Sequence variants of a minibinder against Leucobacter shikimate kinase

The target is shikimate kinase from Leucobacter, an enzyme that phosphorylates shikimate on the route to the aromatic amino acids.

Target sequence: MSGHRRVARDAGPPEHKPKPSPPTSPLQVIPTVAEEPLESPSKGAKAARSKRRRRRRRPGAQLPDRAIVFVGPMAAGKTSLGKRVARELGVPFVDTDAVIVRRHGPINDFFASQGEAEFRRVEAEVIAEELGAEGCRIVALGGGAVLTESTRALLARHPVVLLMTTQEAVLRTANLARRPLLRDDPQAWGRILQERRPLYEAVADVTYRTDRATQEQLVRRVAQWARNGGRHQRTARRGEKEQS

The modelled site is mostly helical. It takes in parts of the target's D97 to R120 and R178 to R196 stretches, along with M74, G142, G144 and L147. The binder has 65 residues and three helices.

Starting binder: MDISAAALRRNILRQKRALIAEGFTEQAEATARYMLADLDSGKYSADELTGVFFDQVEYLLDENQ

A model of the two together, with the target as the first chain:
Amino acid sequence: MSGHRRVARDAGPPEHKPKPSPPTSPLQVIPTVAEEPLESPSKGAKAARSKRRRRRRRPGAQLPDRAIVFVGPMAAGKTSLGKRVARELGVPFVDTDAVIVRRHGPINDFFASQGEAEFRRVEAEVIAEELGAEGCRIVALGGGAVLTESTRALLARHPVVLLMTTQEAVLRTANLARRPLLRDDPQAWGRILQERRPLYEAVADVTYRTDRATQEQLVRRVAQWARNGGRHQRTARRGEKEQS
Amino acid sequence: MDISAAALRRNILRQKRALIAEGFTEQAEATARYMLADLDSGKYSADELTGVFFDQVEYLLDENQ
Repeated sequence: MSGHRRVARDAGPPEHKPKPSPPTSPLQVIPTVAEEPLESPSKGAKAARSKRRRRRRRPGAQLPDRAIVFVGPMAAGKTSLGKRVARELGVPFVDTDAVIVRRHGPINDFFASQGEAEFRRVEAEVIAEELGAEGCRIVALGGGAVLTESTRALLARHPVVLLMTTQEAVLRTANLARRPLLRDDPQAWGRILQERRPLYEAVADVTYRTDRATQEQLVRRVAQWARNGGRHQRTARRGEKEQS
Repeated sequence: MDISAAALRRNILRQKRALIAEGFTEQAEATARYMLADLDSGKYSADELTGVFFDQVEYLLDENQ
């Protein structure tokens, strides 16, 4: 969005009269460049240094006190990039599909015995639990999680990163020996994305193309965005596209 | 609908073999059995089932499992 029509009001609820969504994001005002680190000085223990994070952070460089959620289609890199971003930020990483398996057993038994609706219900329950926890962490969702309306409603209260790629990039970089479905039906990825894209775009605060940047570049960009509080695109921005 | 039921059946069976080669034998066999049953039931289109199958396959191939 960086230069597109630059809506100066991007931040401007001002005359935008938005009644700000006043959430009171209390600590976003204390963003800090983690690199200004040393202040933790002080007190010896590393835990103490961690505890001073709030005070050390400069305005605009504060991690949110809630999950930062990664969404996007299969093969967009949610897990690999999410793990690296979590490591860069020093926060936990959670893959909700892995949580489902740990709690409920192999996911294929779920789909096969209880159907997609029951899988989606359980998926939504796990997501709600993971997103309800306090503290910054990176949470990656399965590619179909946005099909569930209650999940989309929860995502409105979290910083959400959409990772996107193209069918051509997927077919060029995917391990097709592991994915005969894509090899034998090359258009399947695009059809699934076409169906889901409006839902991804509706929940996203920021979108990164994983086919146009190296993973190292993306880790830096996402980490910086997160250290600035995971700023939501202004409602007017996304609402601008929709003109609500 | 860009894919026929016959093509999806073939793709399910090929994907099962690939998953077995990755060490997911029990999951691959169960997934294919249930997907074929849903396909044969007539209750779902091949396009609907393709998306469900992709989600299951990508879950199994996820490095975090």

All structures and outcomes here come from computational prediction, and none has been measured. Each mutant is built on the running best and compared with it. At first that is the starting binder, which has no reliably predicted position on the target.

1. The D2W/V52K mutant is predicted to bind about as tightly as the running best. It puts a large aromatic in the binder's N-terminal loop and a positive charge on helix 3. The binder has no dependable pose before or after, so there are no contacts to compare, and neither substitution is kept.

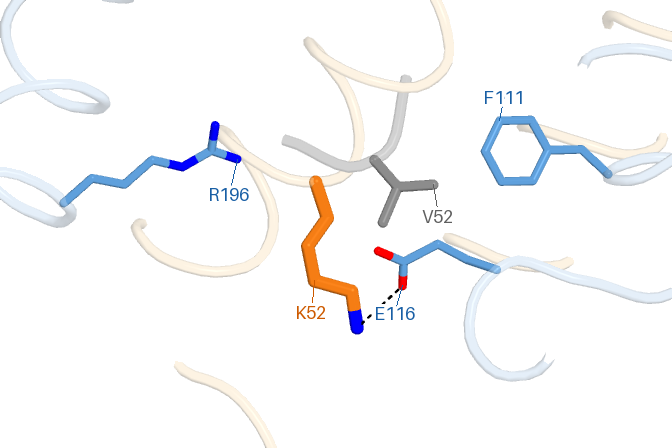
V52K near target F111, E116 and R196, with the old side chain gray, the new one orange and the target's residues blue. Each close-up shows one of several predicted models, with close polar atoms joined by dashes; some don't hold up in repeat predictions, and the text doesn't count them.

2. I3L/Y59F leaves predicted affinity about where it was. Both substitutions are conservative: one rearranges the branching of a loop side chain, and the other takes the hydroxyl off a helix 3 ring. Placement stays uncertain, and the starting binder stands.

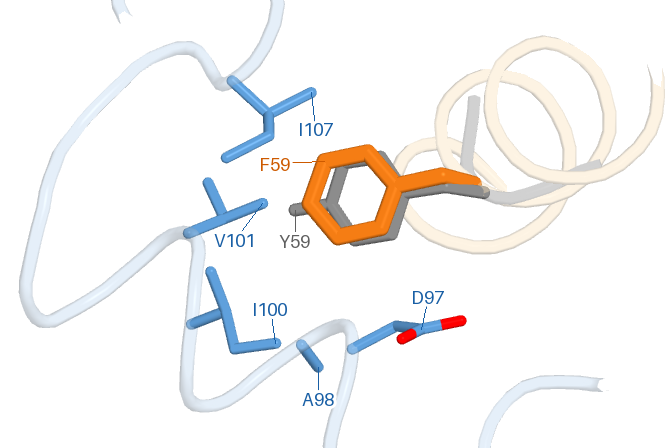
Y59F with target D97, V101 and I107.

3. For N11R/E58F, the computed verdict is a loss. Helix 1 gains a positive charge, while helix 3 trades an acid for a hydrophobic ring. Without a trustworthy pose, contacts cannot explain the drop or say which substitution causes it.

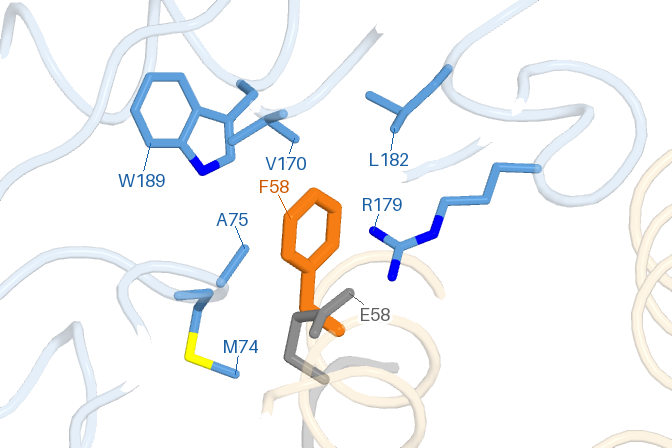
E58F with target M74, R179, L182 and W189.

4. With E58W/Y59R in place, the binder is expected to bind about the same, and the pair is not kept. Binder position 58 again turns aromatic, and its helix 3 neighbour turns basic. A tie between two designs that both lack a settled pose says little about what an interface would tolerate.

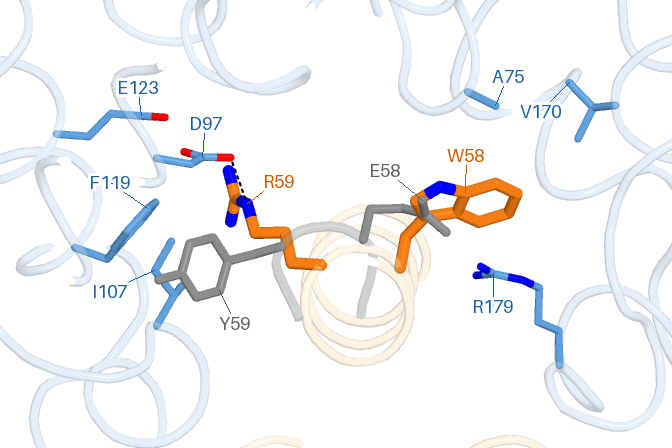
E58W and Y59R with target D97, I107, F119 and R179.

5. Introduced into this binder, Y34V/E58F is a setback for predicted binding. A helix 2 tyrosine shrinks to valine, which is generally less comfortable in a helix. E58F has now appeared in two losing pairs, though never alone, and there is still no reliable interface to inspect.

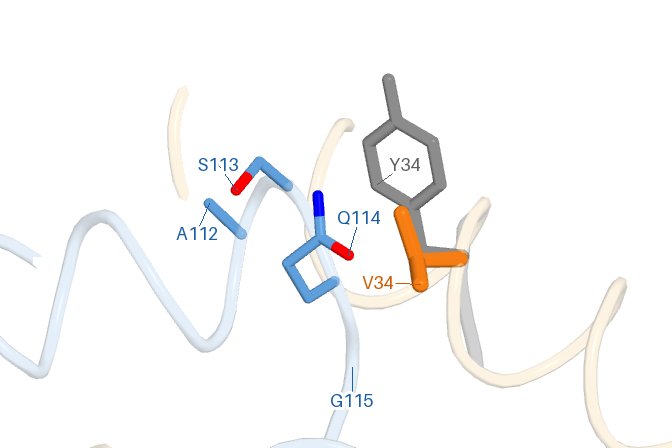
Y34V with target A112 through G115, the old binder laid onto the new pose.

6. The L8F/A28E mutant is modelled as binding less tightly than the running best. It adds bulk to helix 1 and a charge to helix 2. Either might disturb the binder's own packing, but with no credible pose that is only a guess.

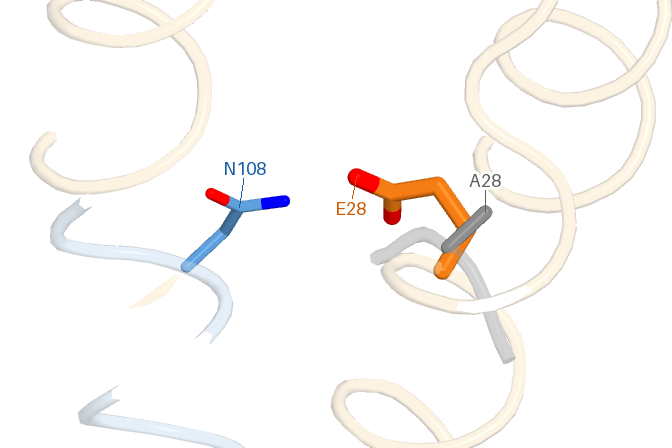
A28E near target N108, the old binder laid onto the new pose.

7. The D55E substitution has little effect on predicted affinity. It keeps the negative charge on helix 3 and extends its reach by one methylene. That alone does not settle the binder on the target, so the starting sequence remains the running best.

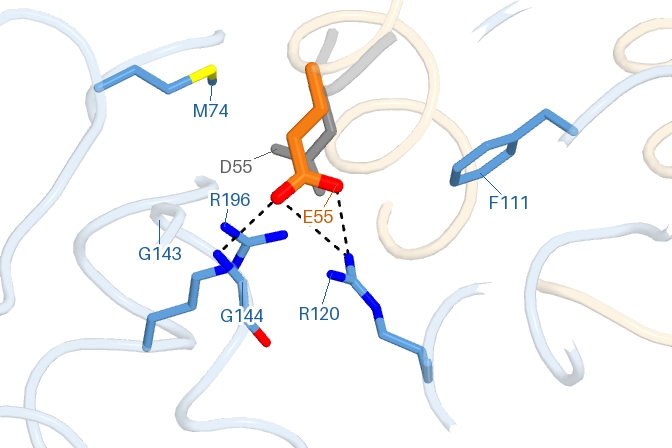
D55E with target M74, R120 and R196.

8. For Y34V/Y59L, the prediction is a loss. Tyrosines on helices 2 and 3 both give way to smaller aliphatic side chains. Both mutants carrying Y34V fare worse, which suggests that the binder's Y34 is useful, although neither isolates it or offers dependable contacts.

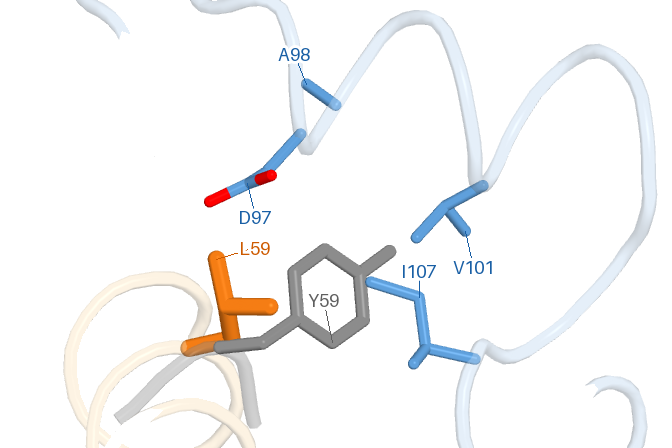
Y59L with target D97, V101 and I107.

9. With E22D/E48Y in place, the binder is predicted to bind far better, and this becomes the running best. There is now a well-defined pose. On helix 1, the shorter acid D22 forms a salt bridge with target R178. On helix 3, Y48 hydrogen bonds to target E116 and rests against target L147. Tyrosine suits such a mixed patch, offering a hydroxyl to the carboxylate and a ring to the leucine, whereas the old glutamate would presumably have been repelled by target E116. The substitutions arrive together, so they share the credit.

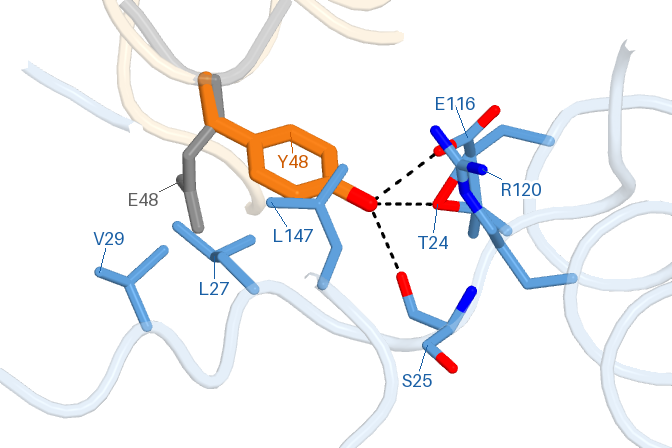
E48Y with target E116, R120 and L147, the old binder laid onto the new pose.

10. Added to this new background, V52M/E63R is a large setback for modelled binding. Binder M52 lies against target F111 and E116, just as the valine did. Farther along helix 3, E63 only grazed target R5 and R6, while R63 makes a salt bridge with target D95. The binder shifts, bringing its Y59 against target V101, and its Q27, A30 and Y34 lose their contacts with target D109, A112 and S113, respectively. A new salt bridge evidently guarantees nothing, but the contacts do not identify the cause of the drop.

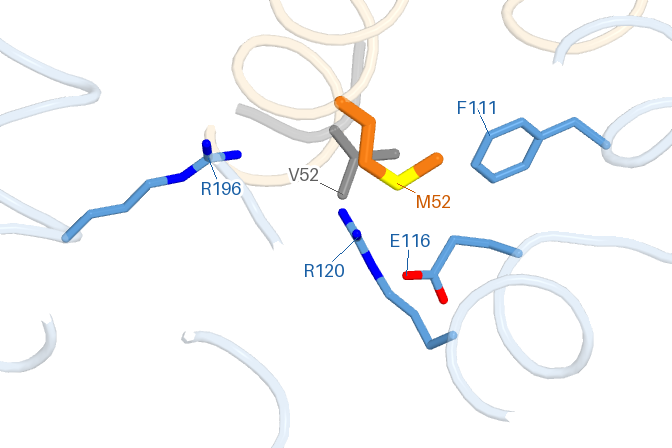
V52M with target F111, E116, R120 and R196.

11. The Q56A/D62W mutant is predicted to bind far less tightly than the running best. On helix 3, A56 keeps the backbone hydrogen bond with target N108 and the contact with target F111, but loses glutamine's side-chain hydrogen bond to that asparagine. Binder D62 touched target R6 and paired with target R179, whereas W62 leans on target D97 and V101 in a shifted pose. Giving up two polar interactions plausibly costs more than the new packing returns, though the two substitutions cannot be separated.

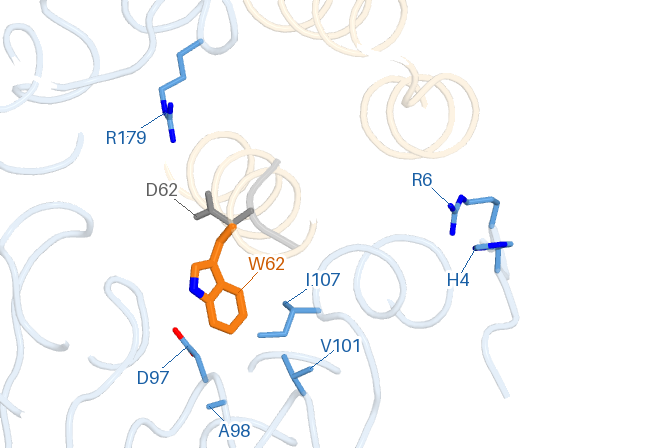
D62W with target R6, D97, V101 and R179.

12. V52D/E58F severely compromises predicted affinity, and the binder no longer has a reliable pose. Its V52 sat against target F111 and E116, where aspartate would put a charge beside both a hydrophobic ring and another acid. Its E58 touched target M74 and formed a salt bridge with target R179, which phenylalanine cannot make. Either helix 3 substitution could account for the loss.

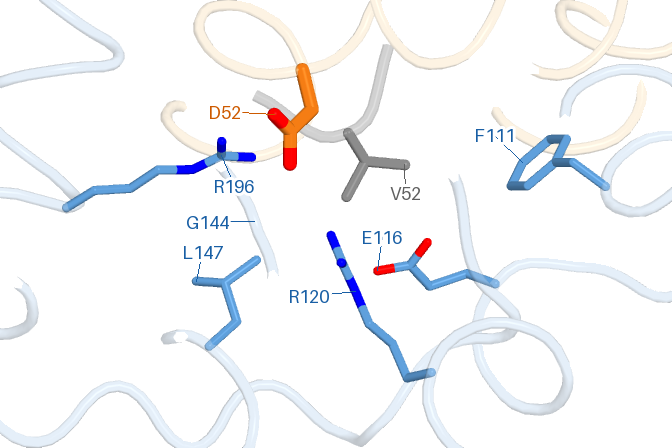
V52D with target F111, E116 and R120, the mutant laid onto the earlier design's pose.

13. For D38E, the computed verdict is a gain, and it is carried forward. This helix 2 residue only brushes target E116 at either length, so its own contacts do not explain the result. The pose shifts: binder R14 meets target P180, binder Y59 meets target F111, and binder Y34 moves its hydrogen bond from the backbone of target S113 to that of E116. The benefit may come from this repositioning. The binder's Q27, A30 and Y34 lose the same contacts here as in mutants 10 and 11, so those losses alone are unlikely to explain the earlier drops.

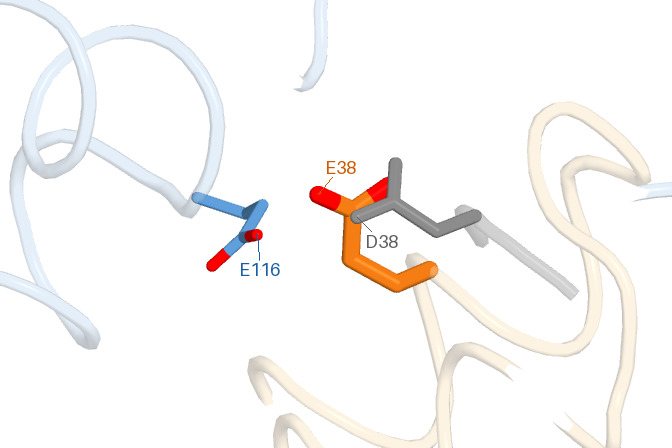
D38E beside target E116.

14. With T50E/D55E in place, the binder is expected to bind better, and both substitutions join the running best. On helix 3, E50 keeps threonine's contact with target I192 and adds a salt bridge to target R191, despite coming close to the like charge of target D185. Binder E55 retains the salt bridges to target R120 and R196 and now also reaches target M74. As the pose adjusts, binder N11 leaves target L181 to hydrogen bond with target D185, binder Q15 takes up L181, and binder R14 lets go of target P180 and D184. D55E was neutral in mutant 7, but that background had no settled pose, so T50E cannot be given sole credit.

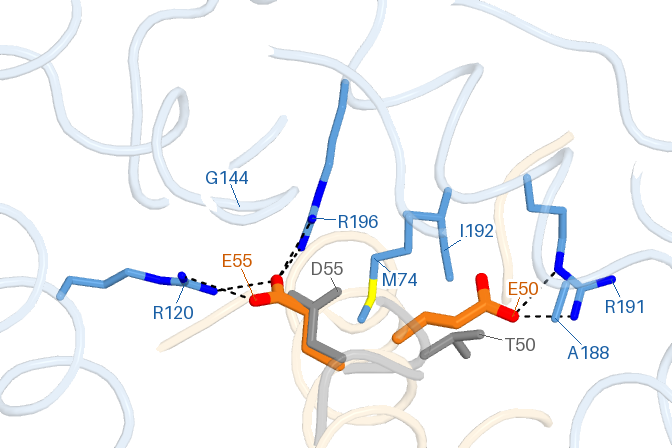
T50E and D55E with target M74, R120, R191, I192 and R196.

15. Introduced into this binder, Q27D/L60F is a large setback for predicted binding. On helix 2, Q27 lightly touched target N108 and D109, while D27 makes no lasting contact. On helix 3, F60 sits against target N108 as the leucine did. The pose moves, and although binder E55 gains a hydrogen bond to the backbone of target G144, binder Q56 and E63 lose hydrogen bonds with target N108, and E63 also comes off target I107. The larger ring may crowd this region, or the new acid may be repelled by target D109.

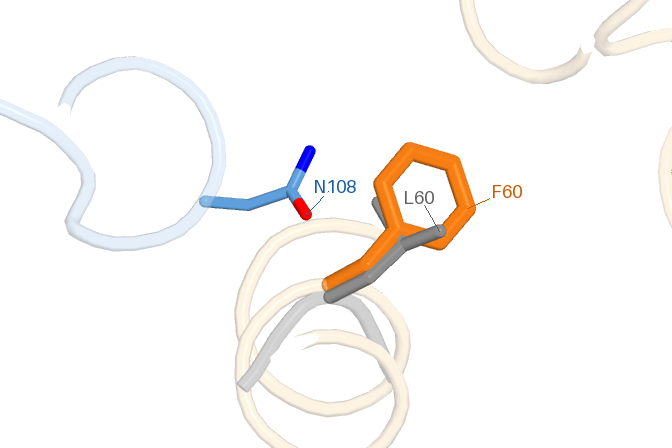
L60F beside target N108.

The overall best is mutant 14, which carries E22D/D38E/E48Y/T50E/D55E relative to the start. It is predicted to bind far better than the starting binder, with a confidently modelled interface.

Final binder: MDISAAALRRNILRQKRALIADGFTEQAEATARYMLAELDSGKYSADYLEGVFFEQVEYLLDENQ

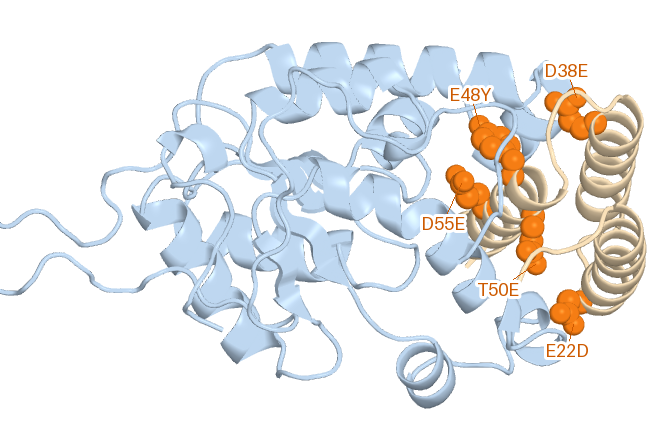
The whole final complex, with the target pale blue, the binder pale orange and the side chains that differ from the start as orange spheres.

For this target, the predictions favor an interface carried by binder helix 3, with acids facing the target's arginines. Binder E50 pairs with target R191, E55 with target R120 and R196, and E58 with target R179. Hydrophobic side chains lie between those acids: binder F54 nestles among target M74, L181, L182, A188, W189 and I192, binder F53 and V57 cover target L181, and the compact V52 meets target F111. Binder positions 53, 54 and 57 are never varied, so their roles rest on the modelled structure alone.

Where the surface mixes polar and nonpolar groups, the models favor tyrosine. Binder Y34 and Y48 hydrogen bond to target E116, and binder Y59 to target D97, while their rings pack nearby. Polar binder residues complete the edges, with T31, Q56 and E63 around target N108, and N11 and Q15 at target D185 and L181. Glutamate is preferred to aspartate at binder position 38, apparently indirectly. Binder D22 is retained, though its salt bridge is not among the final contacts.

The predictions argue against an acid at binder position 52, phenylalanine at 58 or 60, valine at 34, and stripping the polar side chains from 56 and 62. Each of these warnings comes from paired substitutions, so none is firmly tied to a single residue.